# Reshaping a nanobody against a Sphingomonas S4 domain protein

Our target is an RNA-binding S4 domain-containing protein from Sphingomonas: MADTTLRLDQFLCFARFARTRSIAQALIGEGHIRLDGRAIHKSSAQVKVGSVLGLPVGGQVRVVRVEAIPDRRGPAPEAQACYRDLV

Our starting binder is this nanobody: EVQLVESGGGLVQPGGSLRLSCAASGFTLDDDLMSWVRQAPGKGLEWVSYIFLRDGFTNYADSVKGRFTISRDNSKNTLYLQMNSLRAEDTASYYCARISFREGGGIVWGQGTLVTVSS

Co-folded model of the target and the binder:
Amino acid sequence: MADTTLRLDQFLCFARFARTRSIAQALIGEGHIRLDGRAIHKSSAQVKVGSVLGLPVGGQVRVVRVEAIPDRRGPAPEAQACYRDLV
Amino acid sequence: EVQLVESGGGLVQPGGSLRLSCAASGFTLDDDLMSWVRQAPGKGLEWVSYIFLRDGFTNYADSVKGRFTISRDNSKNTLYLQMNSLRAEDTASYYCARISFREGGGIVWGQGTLVTVSS
Repeated sequence: MADTTLRLDQFLCFARFARTRSIAQALIGEGHIRLDGRAIHKSSAQVKVGSVLGLPVGGQVRVVRVEAIPDRRGPAPEAQACYRDLV
Repeated sequence: EVQLVESGGGLVQPGGSLRLSCAASGFTLDDDLMSWVRQAPGKGLEWVSYIFLRDGFTNYADSVKGRFTISRDNSKNTLYLQMNSLRAEDTASYYCARISFREGGGIVWGQGTLVTVSS
């Protein structure tokens, strides 16, 4: 079975880190998102289980490991099951 | 084997300063996320600061901004936390942690060093 991936902008939206995909794209374009330690400006960057995201919001940062790839923007508990906070 | 050993804790008066060290072995400080996390007596873990080692980006908890500085010295393979203007609420065990991007976010913790801020 091939590993499932998802575009970074879709992941941020589906996992409820951004309200809409357009907001996610704006955040990525500003260079505020880190994927595996590197600043990412491409919304199409691929996210997989095991990816580590740095999500600086409001002067704070969340560092999360992706635990599952969501297939929709579901309720908050479903979104929260897709990642684990590392810090 | 990857190991982290913290040192530099102790008893200090309010307003004082301490510098904590975290000596790393088994890996180089070049491409991971390093963090300081603290645990006050009877409380849960609170992240304090982190540094992305590749580009040097740092961030701090609001409670320590302007007072604490995270840094590293790659020649000594050591992470530091400079703590100034210490307050009683900074009393905690301080841990360094390494989060490996190559190992899918695997975490290695140090043993901790105790900081007590008291008159």

The site combines the target's strand residues V52, G54, P56, Q60, V61, V63 and R65 with loop residues including R34, D36 and G37. Numbering is sequential along each chain, without an antibody scheme. All structures and binding effects here come from computation, with nothing measured. Each mutant is built from and compared with the working design, our best so far.

## R to D at position 54

In the binder's CDR2, R54 lies against the target's R38, like charge beside like. The mutant ranks about the same, and we keep R54. D54 forms a salt bridge with target R34, but the pose shifts, and contacts lost elsewhere may offset the gains.

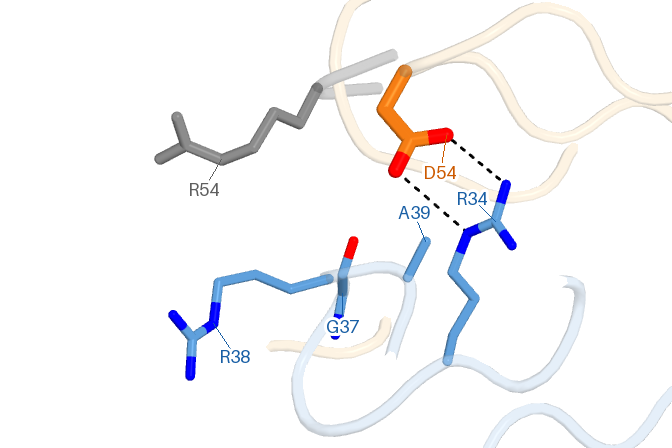
R to D at 54 near target R34 and R38, with the old side chain gray, the new orange and target residues blue. The close-ups each come from a single predicted structure, whose polar contacts are dashed; the text counts only contacts that most of the models share.

## F to H at position 101, G to Y at position 104

In CDR3, F101 rests on target D36, G37 and V52, while G104 makes a backbone hydrogen bond to target R65. The pair is predicted to bind worse. No reliable pose emerges, and either the more polar ring or the added bulk could be responsible.

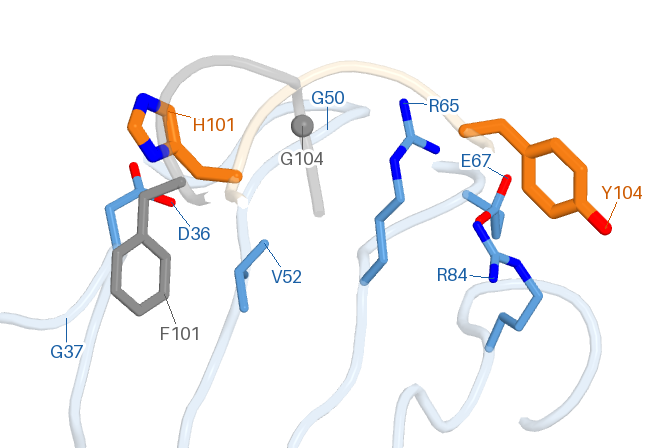
F to H at 101 and G to Y at 104, overlaid on the earlier pose near target D36, V52 and R65.

## F to E at position 52

The binder's F52, in CDR2, leans on target R34 and G37. This replacement is predicted to be damaging and leaves the pose uncertain. A negative charge might seem suited to arginine, but the ring's flat surface probably matters more.

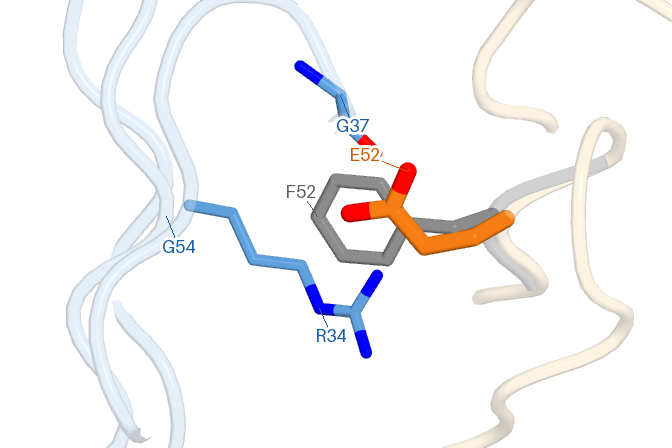
F to E at 52, overlaid on the earlier pose beside target R34 and G37.

## Y to I at position 50, F to E at position 52

Now we also change the binder's Y50, which contacts target V61. The mutant ranks lower, again without a dependable pose. E52 is unfavorable alone, so we learn little about I50.

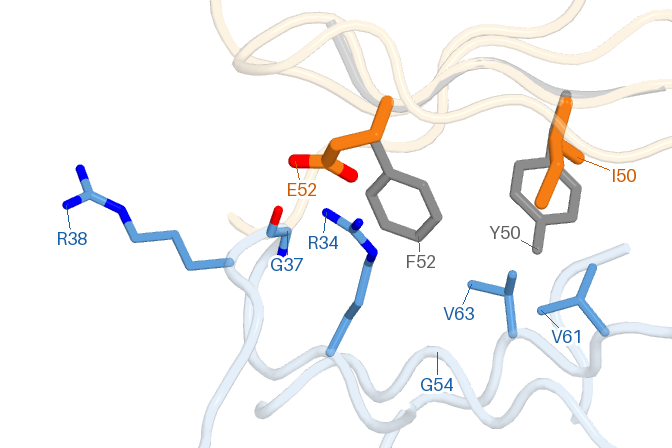
Y to I at 50 and F to E at 52, overlaid on the earlier pose near target R34 and V61.

## G to N at position 104

The binder's G104 offers target R65 only a backbone hydrogen bond. The modelled interface improves, and N104 enters the working design. It keeps that bond and reaches target G50, plausibly adding useful surface. Elsewhere, binder Y50 hydrogen-bonds to the backbone of target V61, while binder I107 leaves target L86.

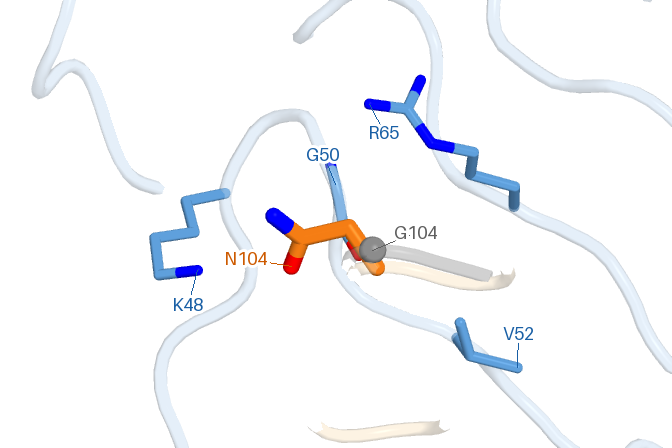
G to N at 104, with target G50 and R65.

## F to M at position 52

We return to the binder's ring against target R34 and G37. With methionine, the mutant is predicted to bind far worse and cannot be placed with confidence. Hydrophobicity alone seems insufficient: a flexible chain lacks the ring's rigid face.

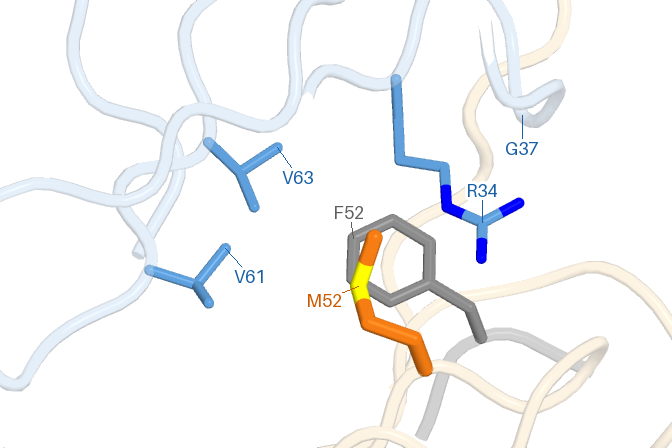
F to M at 52, with target R34 and G37.

## F to R at position 57, N to G at position 104

The binder's F57 touches target R34 and V61, and N104 meets target G50 and R65. The modelled interface deteriorates sharply, with no trustworthy pose. We have both undone a gain and put positive charge near an arginine, and this mutant cannot separate the effects.

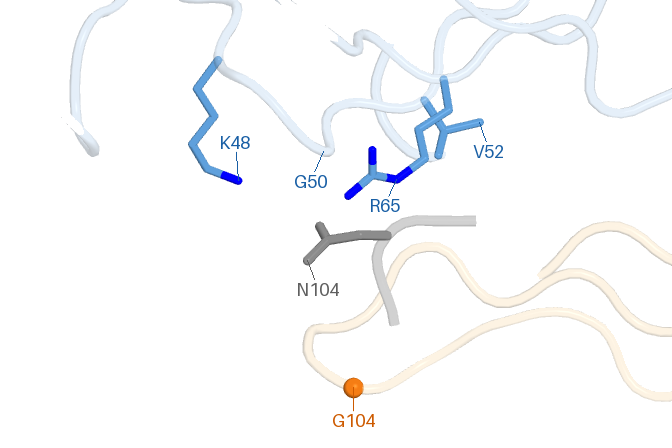
N to G at 104, overlaid on the earlier pose near target G50 and R65.

## F to V at position 57

Here a small hydrophobic side chain replaces the binder's ring beside target R34 and V61. The replacement is predicted to be tolerated, with no gain, so F57 stays. V57 only grazes target R34, suggesting that this ring contributes little.

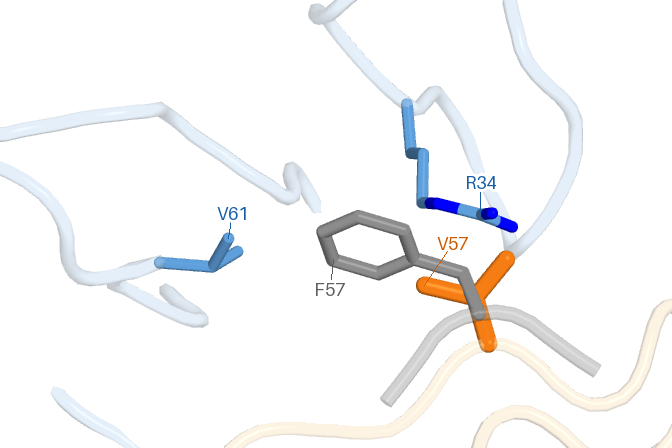
F to V at 57, with target R34 and V61.

## L to T at position 33

In CDR1, the binder's L33 sits against target V63. The mutant ranks far lower, and its pose is unresolved. Threonine is shorter and more polar, and either property could spoil a hydrophobic contact.

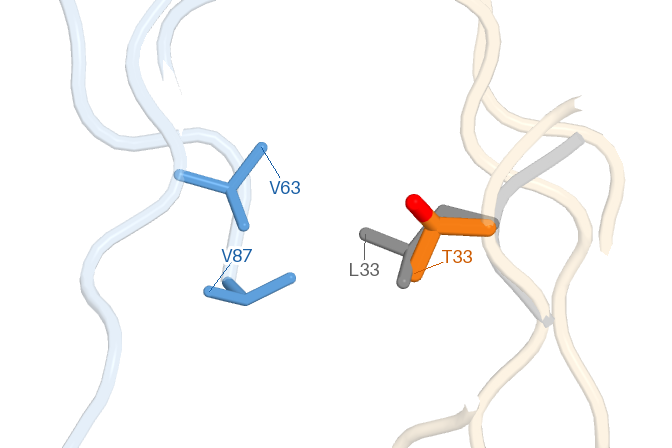
L to T at 33, overlaid on the earlier pose near target V63 and V87.

## L to V at position 33

Valine keeps the binder's side chain facing target V63 nonpolar. It is predicted to be severely damaging, with no convincing pose. Since threonine and valine are both short and branch near the backbone, leucine's reach and shape probably matter.

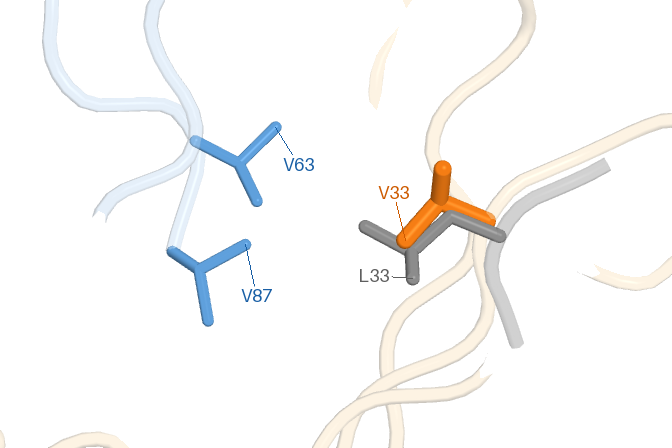
L to V at 33, with target V63 and V87.

## F to R at position 57

This time only the binder's F57, next to target R34 and V61, changes. The mutant is predicted to bind much worse and finds no reliable pose. Because valine is tolerated, the likely problem is a long, positive side chain near target R34, more than the missing ring.

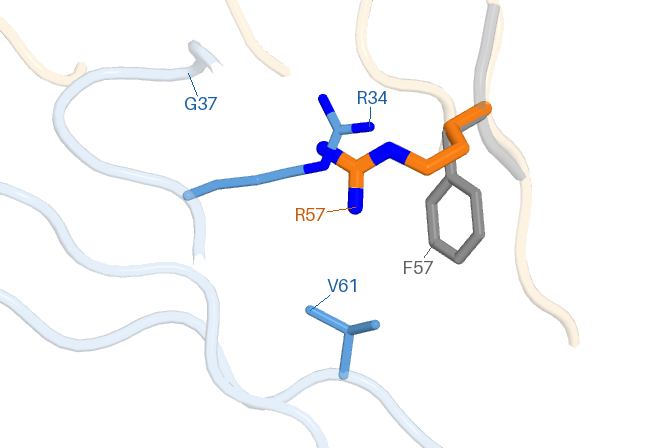
F to R at 57, overlaid on the earlier pose beside target R34 and V61.

## N to L at position 59

The binder's N59, in CDR2, only brushes target G59, Q60 and V61. The mutant ranks higher, and we carry L59 forward. Leucine settles against target P56 and G59, a surface that plausibly prefers a nonpolar partner. The pose also shifts: binder L33 moves from target V63 to V61, and binder W47 and Y50 gain hydrogen bonds to target Q60.

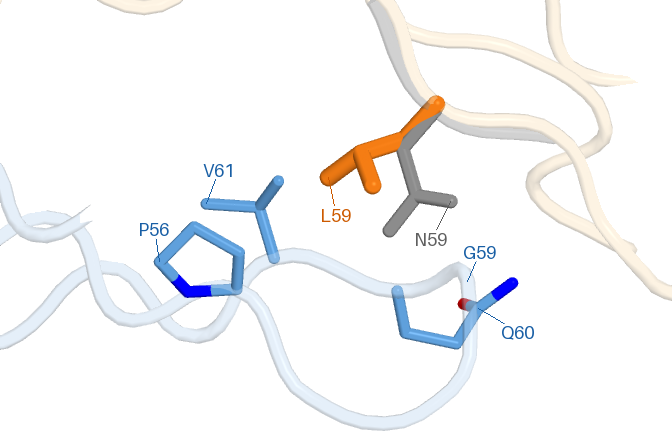
N to L at 59, with the old binder overlaid on the new pose near target P56 and G59.

## F to L at position 52, L to Y at position 59

The binder's F52 now contacts target R34, P56 and V61, while L59 covers target P56 and G59. Together, the replacements are predicted to be highly damaging, and the pose is uncertain. Losing the ring fits earlier results at 52, though tyrosine might also crowd 59.

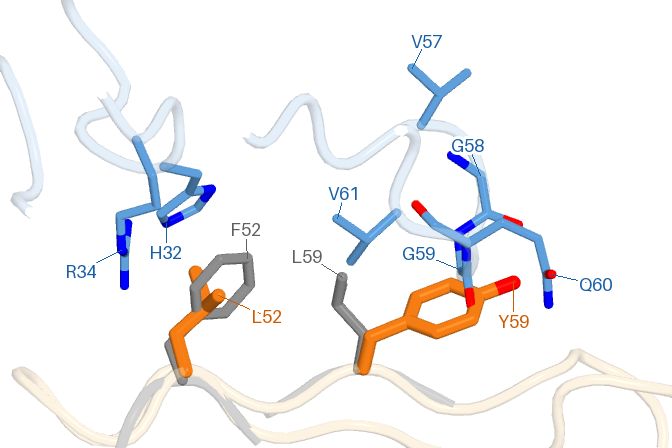
F to L at 52 and L to Y at 59, overlaid on the earlier pose near target R34, G59 and V61.

## Y to H at position 50, F to Q at position 52

The binder's Y50 hydrogen-bonds to target Q60 and rests on V61, a residue that binder F52 also touches. The modelled interface deteriorates greatly, leaving no dependable pose. Two smaller, more polar side chains probably cover this patch poorly, but we cannot apportion the loss.

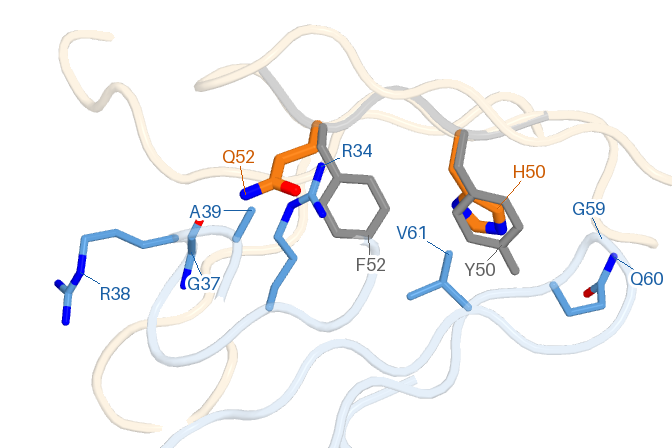
Y to H at 50 and F to Q at 52, overlaid on the earlier pose near target R34, Q60 and V61.

## Y to L at position 50, F to A at position 101

Binder Y50 engages target Q60 and V61, and binder F101 spans target D36, G37, V52, G54 and V63. This mutant ranks far lower and cannot be placed reliably. Leucine lacks the hydroxyl and alanine gives up a broad contact, so either could explain the drop.

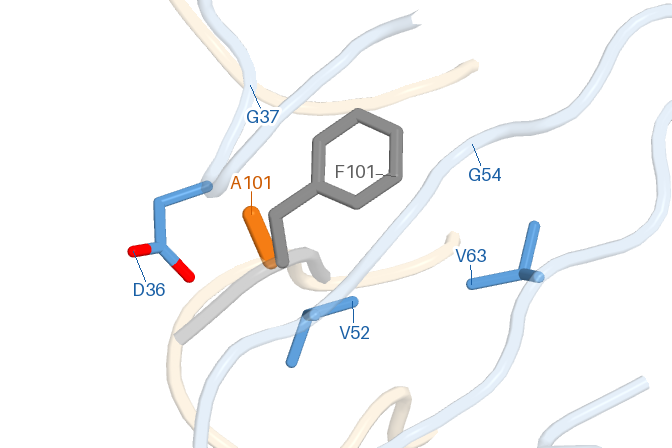
F to A at 101, overlaid on the earlier pose among target G37, V52 and V63.

## R to N at position 54

In the current pose, the binder's R54 makes only slight contact with target G37. The replacement is predicted to be advantageous, and N54 joins the working design. It hydrogen-bonds to the backbone of target G37. A neutral amide may suit this arginine-bearing loop, although the earlier aspartate was assessed in a different background.

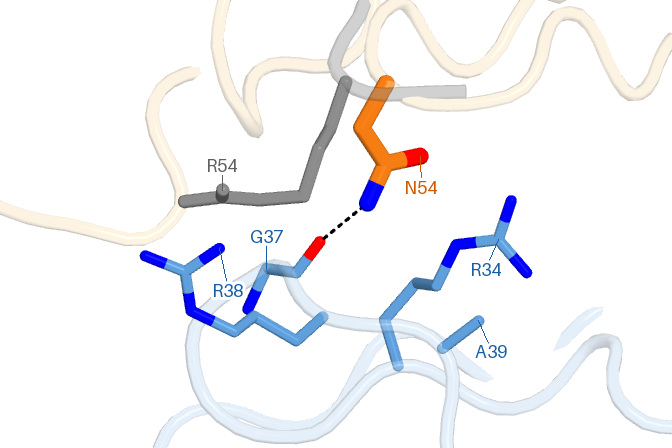
R to N at 54, with target R34, G37 and R38.

## D to N at position 31, G to K at position 106

D31 in CDR1 touches target G37, while G106 in CDR3 has no consistent target contact. The modelled interface improves greatly, and we keep both replacements. N31 still touches target G37 and K106 finds no stable partner, so the contacts do not explain the gain. Removing a negative charge near target D36 might help, but neither replacement is tested alone.

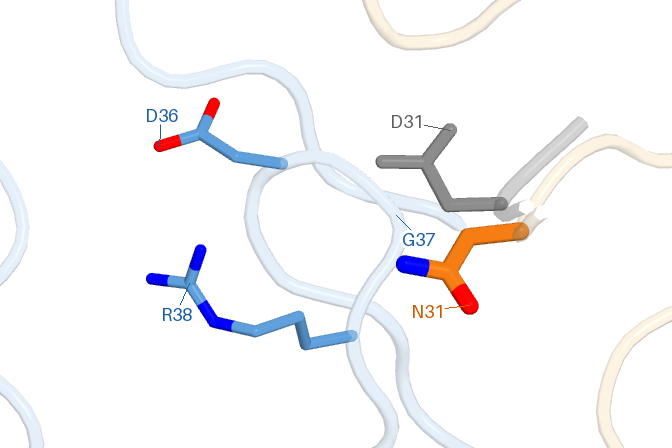
D to N at 31, with target D36, G37 and R38.

## L to Q at position 33, F to L at position 52

Binder L33 rests on target V61, and binder F52 on target R34, P56 and V61. The mutant is predicted to bind far worse, with no credible pose, and we set it aside. Both positions have already proved sensitive, so either could be responsible.

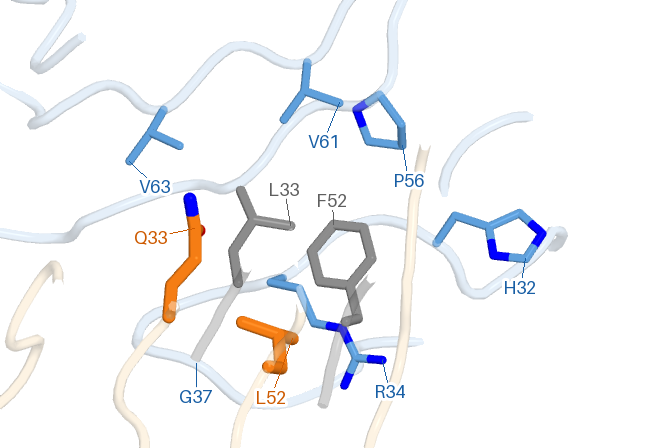
L to Q at 33 and F to L at 52, with target R34, P56 and V61.

## What the predictions favor

Our best design carries N31, N54, L59, N104 and K106, and ranks far higher than the start, with a confidently predicted interface: EVQLVESGGGLVQPGGSLRLSCAASGFTLDNDLMSWVRQAPGKGLEWVSYIFLNDGFTLYADSVKGRFTISRDNSKNTLYLQMNSLRAEDTASYYCARISFRENGKIVWGQGTLVTVSS

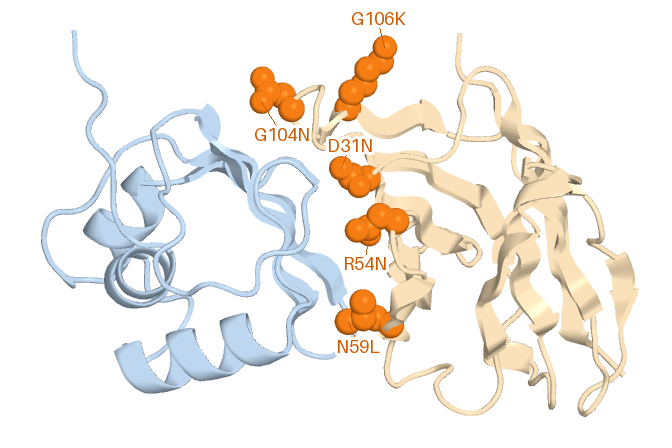
The final complex, with the target pale blue, the binder pale orange and side chains changed from the start as orange spheres.

The predictions favor nonpolar cover for the target's strands. The clearest preferences are binder L33 against target V61, and the ring of binder F52 across target R34, P56 and V61. Binder L59 extends that cover to target G59. Binder Y50 and F101 also look worth keeping aromatic and large, though they are only ever changed in pairs.

Around this core, the models favor polar partners for target R34: in the final pose, binder D55 supplies a salt bridge and N54 a hydrogen bond. Binder N104 helps when introduced, though it is no longer among the final contacts, and N31 and K106 earn credit only together.

Finally, the predictions argue against short, branched side chains at binder position 33, against giving up the ring at 52, and against arginine at 57, where phenylalanine or valine will do.